# Tuning a minibinder against a DUF3077 protein

A stretch of mostly helical surface, where nonpolar side chains mix with charged and polar ones, is the site our minibinder covers on the DUF3077 domain-containing protein of Pseudomonas solani.

Target sequence: MNAKVKFQPRLAGESIKTVEGGGTSFHYSGDVDKEQFLFSVTPGVEMRDALNTIYLLLTMIEEPLHDAGMGEPLQDNEAWRVKFVFDAAQAGILSLIGALDEEAREAGQTVISMV

Starting binder, 92 residues: SEEIEELKAQLDYLKAVVKVLAILLDGKGNAEEEAKKVIEDFIDNLIKRYPPKTKAEFARKMKNFARLALGDEEFVDTLQKKLEELEKEAKQ

This is the structural model for those sequences.
Amino acid sequence: MNAKVKFQPRLAGESIKTVEGGGTSFHYSGDVDKEQFLFSVTPGVEMRDALNTIYLLLTMIEEPLHDAGMGEPLQDNEAWRVKFVFDAAQAGILSLIGALDEEAREAGQTVISMV
Amino acid sequence: SEEIEELKAQLDYLKAVVKVLAILLDGKGNAEEEAKKVIEDFIDNLIKRYPPKTKAEFARKMKNFARLALGDEEFVDTLQKKLEELEKEAKQ
Repeated sequence: MNAKVKFQPRLAGESIKTVEGGGTSFHYSGDVDKEQFLFSVTPGVEMRDALNTIYLLLTMIEEPLHDAGMGEPLQDNEAWRVKFVFDAAQAGILSLIGALDEEAREAGQTVISMV
Repeated sequence: SEEIEELKAQLDYLKAVVKVLAILLDGKGNAEEEAKKVIEDFIDNLIKRYPPKTKAEFARKMKNFARLALGDEEFVDTLQKKLEELEKEAKQ
């Protein structure tokens, strides 16, 4: 009877905030042996604010990536800046996806325990 | 290059995800229908522009996101059918 639970995130102006999790850190420290990242998404940022920032980051890299030539897509320092902004935006989105995944699991747990 | 095309597809994916989340956050009465339209447009553009392996990769990512964001198994099933066709094409 409850096998088809629809996951409807609670988005009505509250509660969804960035989380710490897989993929929410970015920018390698430069030490390949440590697999460490220098930056991470701060948990607890409101989803609306995070989305606004992420949108701006994506727009900043859209034109450079579109204009990159075949075989010589970007100069070294421009490539670095594009990659950095790209990685930050992706980490932000993965943080929000992680938050939605946590909400969905909690809803599923609640439904299961009520049965 | 192949690497640049992969990054372009990933940018398209991330933009679609942001747009879907913004629509759902706004919560208007037609938000689910608008979110599905964004996802369908992304898939159509993906099929039109990208090599078979890239199509399959990002169709799978979008299907998984759609399940999480919308929870509409009937809609996800339509995406799964498209994904199966794309995965078959990618193995040729």

All structures and binding effects here are computed, so treat them as plausible guesses rather than measurements. Each step makes substitutions in the current lead, the best binder so far, and is compared with it. Only improvements are carried forward.

## Step 1: S1G, L21R and L68H

Binder S1 has no steady contact, L21 in helix 1 touches target L51, and L68 in helix 3 meets target L100 and D101. Do these substitutions make the binder bind better?

Prediction: No, it binds far worse. No reliable complex emerges. Polar side chains at two nonpolar contacts may be responsible, but their effects cannot be separated.

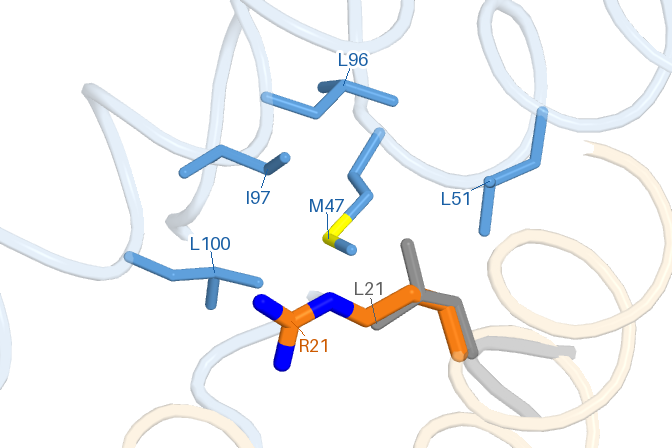
L21R near target M47, L51 and L100, with the old side chain gray, the new one orange and target residues blue. These views use one predicted model apiece and draw its polar contacts as dashes; the discussion ignores those that don't recur across predictions.

## Step 2: Q10M, L11K and F65D

In helix 1, binder Q10 touches target F86 and hydrogen-bonds to Q90, while binder L11 lies against target L58, I61, E62 and L65. F65 in helix 3 meets target I97. Will the target be held less tightly?

Prediction: Yes, far less tightly. The binder cannot be placed with confidence, perhaps because two new charges face greasy surface.

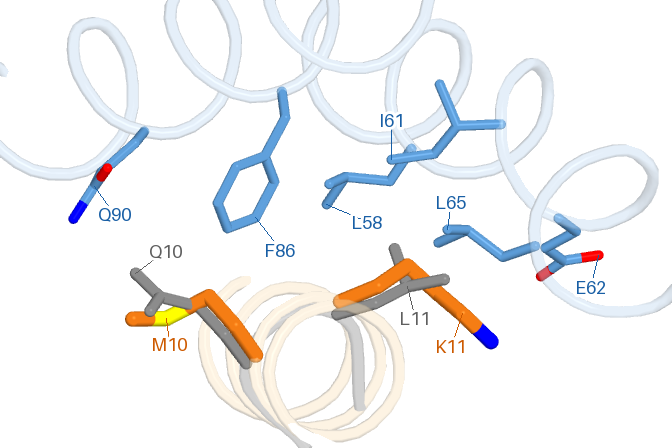
L11K and Q10M near target L58, L65, F86 and Q90.

## Step 3: L14V

Binder L14, in helix 1, nestles among target L58, F86, Q90 and I93. How would valine change engagement?

Prediction: It weakens engagement. V14 keeps target L58 and I93 but loses F86 and Q90, and neighboring binder residues shed contacts too. Valine is probably too short to span this patch.

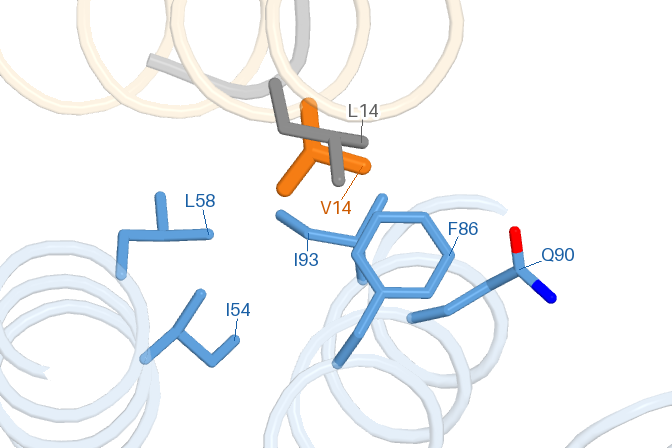
L14V near target L58, F86, Q90 and I93.

## Step 4: F65I

Binder F65 rests on target I97. Does isoleucine improve recognition?

Prediction: No, recognition is about the same. I65 still touches target I97, suggesting that the ring is dispensable. Contacts gained along binder helix 1 bring no clear benefit.

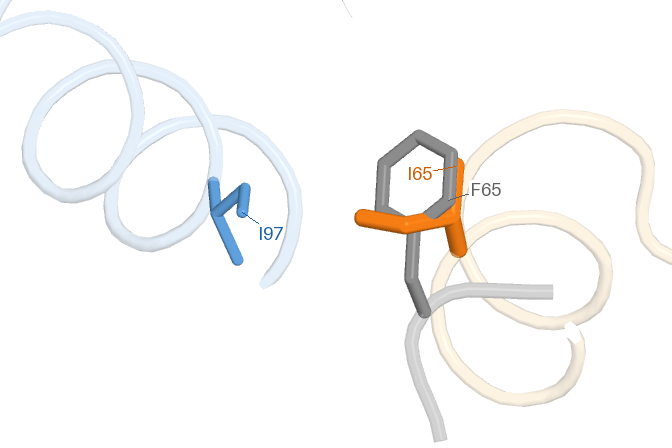
F65I beside target I97.

## Step 5: L68V

Binder L68 leans on target L100 and D101. Is binding enhanced by valine?

Prediction: No, it is essentially unaltered. V68 reaches both partners, so a smaller nonpolar side chain seems sufficient here.

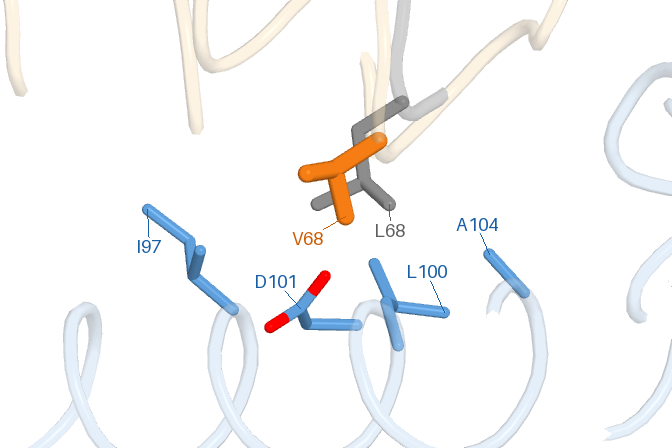
L68V near target I97, L100, D101 and A104.

## Step 6: L24Y

Binder L24, late in helix 1, touches L11 in a target loop. Does tyrosine make for better binding?

Prediction: No, binding is worse. Y24 trades target L11 for F7. The larger ring may fit poorly where leucine sat.

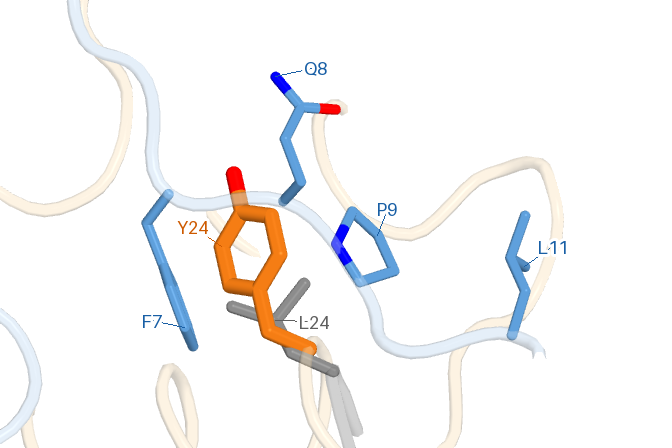
L24Y near target F7, P9 and L11.

## Step 7: L11N

The binder's own L11 contacts target L58, I61, E62 and L65. Will asparagine loosen its hold?

Prediction: Yes, the hold is looser. N11 retains only target L65, and a new salt bridge from binder D26 to target R48 does not compensate. An amide, which needs hydrogen-bond partners, probably suits this largely nonpolar patch poorly.

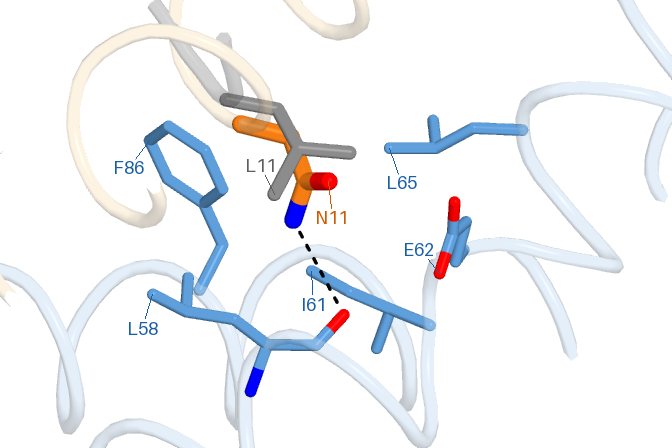
L11N near target L58, I61, E62 and L65.

## Step 8: L11W, L14I and G71E

Binder L11 and L14 together cover target residues including L58, L65, F86 and I93, while loop residue G71 grazes target K6. What do these substitutions do to engagement?

Prediction: They weaken it greatly. W11 adds target F86, I14 loses target I93, and E71 remains peripheral. Binder E32 also loses its salt bridge to target K6. The reshaped helix face may seat badly, though no single substitution can be blamed.

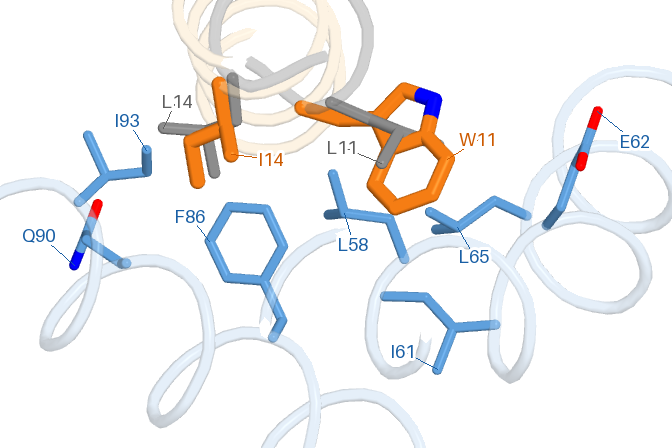
L11W and L14I near target L58, L65, F86 and I93.

## Step 9: S1F, I4L and Q10M

Binder S1 lacks a steady partner, I4 in helix 1 brushes target L65, and Q10 meets target F86 and Q90. Does this trio improve recognition?

Prediction: No, recognition is far worse. F1 finds no lasting contact, L4 reaches target A68, and M10 keeps target F86. The hydrogen bond to target Q90 and salt bridge to target K6 disappear, but the contacts do not clearly explain so large a drop.

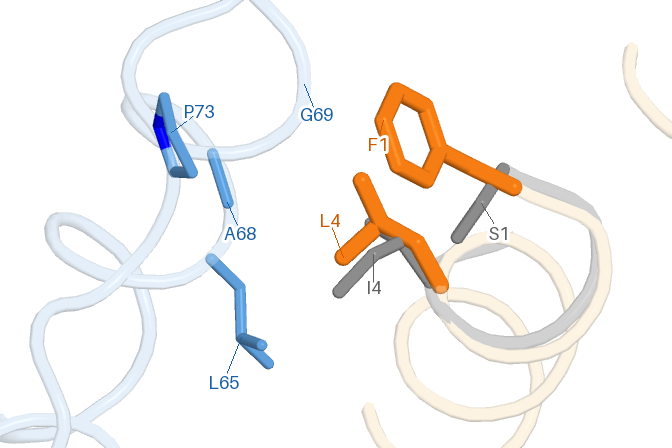
I4L and S1F near target L65, A68 and G69.

## Step 10: L11F, L21I and L68Y

Binder L11 faces the patch around target I61, L21 touches target L51, and L68 meets target L100 and D101. Does this variant enhance binding?

Prediction: No, binding is sharply diminished. There is no trustworthy bound arrangement to inspect. Crowding by two new rings is one possible cause.

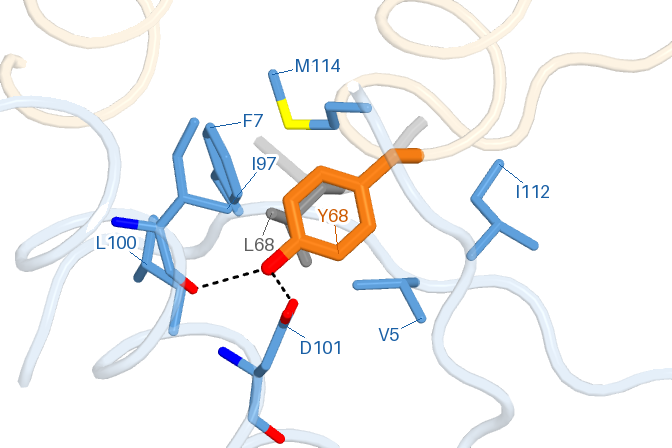
L68Y near target F7, I97, L100 and D101.

## Step 11: K15F

Binder K15, in helix 1, touches target L58 and forms a salt bridge with E62. Does phenylalanine help it bind better?

Prediction: Yes, binding goes up. F15 lies against target Y55, L58, T59 and E62, and binder V18 also reaches target Y55. Broader packing apparently outweighs the lost salt bridge. This becomes the current lead.

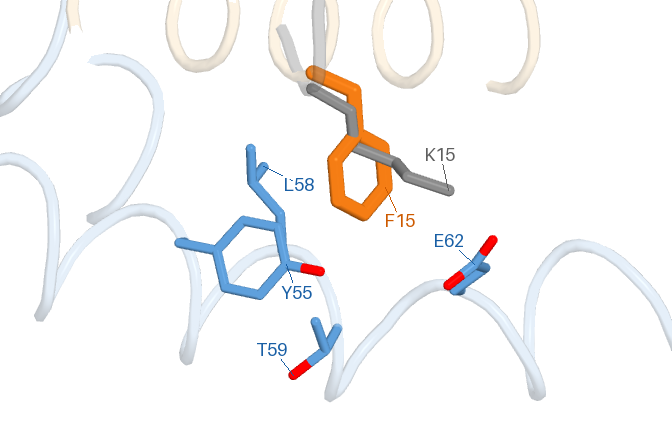
K15F near target Y55, L58, T59 and E62.

## Step 12: L70T

Binder L70, in helix 3, only skims target F7 and Q8. Will the target be bound less tightly with threonine?

Prediction: No, about equally tightly. T70 brushes target F7 and P9, and such marginal contact probably contributes little either way.

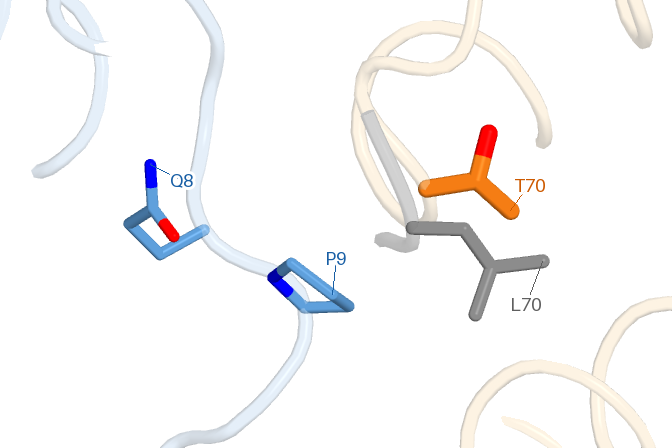
L70T near target Q8 and P9.

## Step 13: L7V, L68V and A69M

Binder L7, in helix 1, touches target L65 and F86. In helix 3, L68 meets target L100, D101 and I112, while A69 has no steady partner. How does engagement change?

Prediction: It weakens greatly. M69 reaches target L100, but V7 loses target F86 and V68 merely grazes target D101. L68V alone was tolerated earlier, which points toward the other substitutions or the combination.

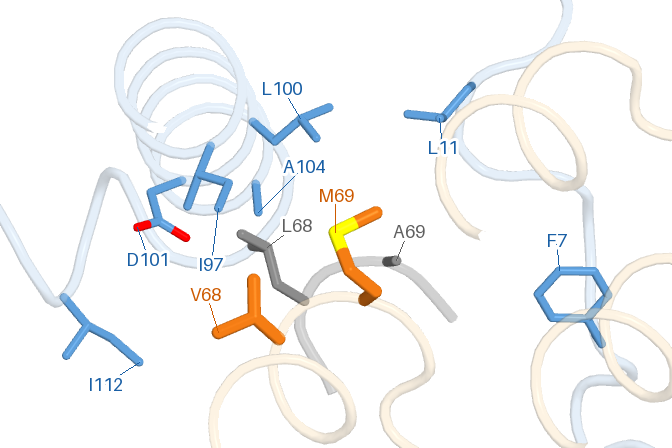
L68V and A69M near target L100, D101 and I112.

## Step 14: Q10D, L11T and A22S

Along helix 1, binder Q10 meets target F86 and Q90, L11 covers target L58, I61, E62 and L65, and A22 brushes target L51. Do these substitutions improve recognition?

Prediction: Yes, recognition improves. D10 keeps target F86 without the Q90 hydrogen bond, T11 keeps target I61 and L65, and S22 stays marginal. Binder L14, V17 and V18 gain target A89, I93 and I54, respectively. Smaller side chains at 10 and 11 may let the helix settle better, but none is tested alone. All three join the current lead.

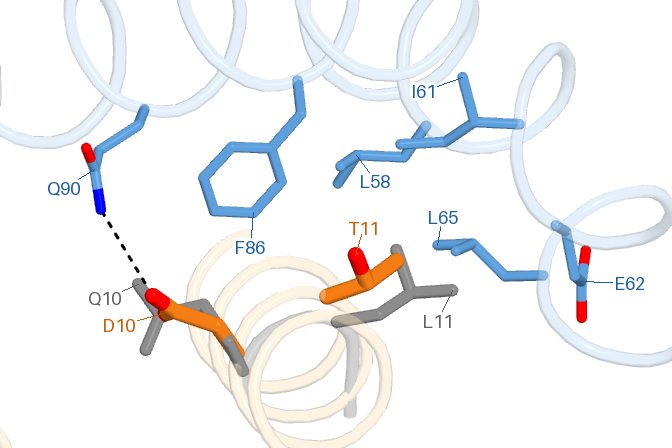
L11T and Q10D near target I61, L65, F86 and Q90.

## Step 15: D10W, D26E and E32D

Binder D10 touches target F86, D26 in helix 1 forms a salt bridge with target R48, and E32 in helix 2 skims target P9. Is binding enhanced in this variant?

Prediction: No, it is diminished. W10 adds target Q90 and D32 grazes target Q8 and R10, but E26 loses the salt bridge and binder L14 loses target A89. Either loss could contribute.

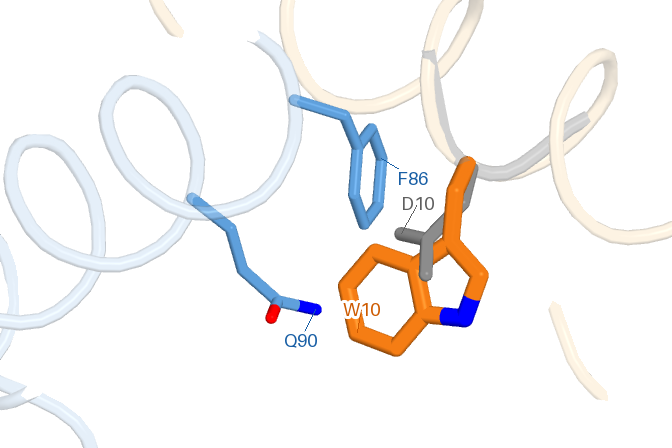
D10W near target F86 and Q90.

## Step 16: L68W

In the current lead, L68 rests on target I97 and L100. Does tryptophan make binding better?

Prediction: No, it stays about the same. W68 adds target M114 and a hydrogen bond to D101, but the binder shifts, and its L14, V18 and F65 each give up a partner. Gains and losses may cancel.

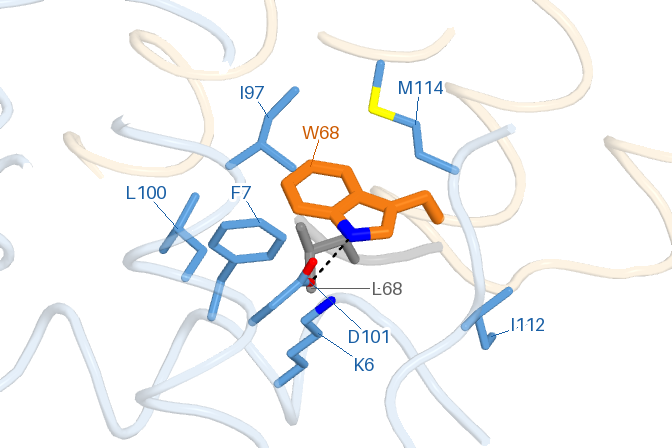
L68W near target I97, L100, D101 and M114.

## The best design

The design from step 14 carries Q10D, L11T, K15F and A22S, and is predicted to bind far better than the start.

Final sequence: SEEIEELKADTDYLFAVVKVLSILLDGKGNAEEEAKKVIEDFIDNLIKRYPPKTKAEFARKMKNFARLALGDEEFVDTLQKKLEELEKEAKQ

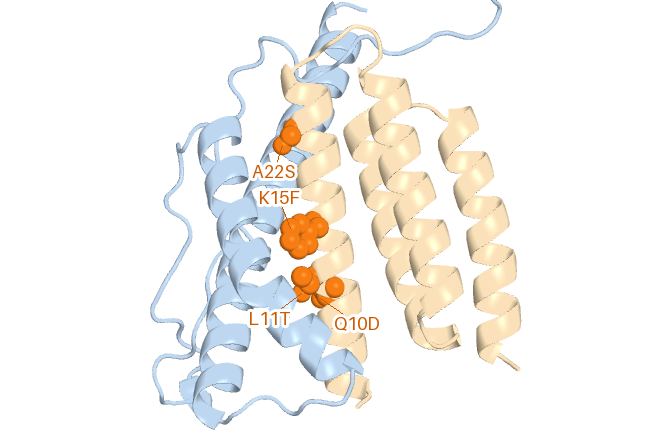
The final complex, with the target pale blue, the binder pale orange and side chains that differ from the start as orange spheres.

## What this target wants

The predictions favor a largely nonpolar face on binder helix 1. L7 bridges target L65 and F86, while V17, V18, L21, L24 and L25 extend the packing. Leucine fares better than valine at 14 and tyrosine at 24. The clearest single gain is phenylalanine at 15, against target Y55 and L58.

Binder position 11 accepts a small threonine in the company of D10 and S22, whereas asparagine alone fares worse. At 26, aspartate makes the modelled salt bridge to target R48. In helix 3, positions 65 and 68 tolerate nonpolar side chains of varied size against target I97 and L100.

The predictions discourage charge at binder positions 11, 21 and 65, and large rings at 11, though those warnings come only from combined substitutions. They favor side chains that let the whole helix fit over those that simply add local contacts.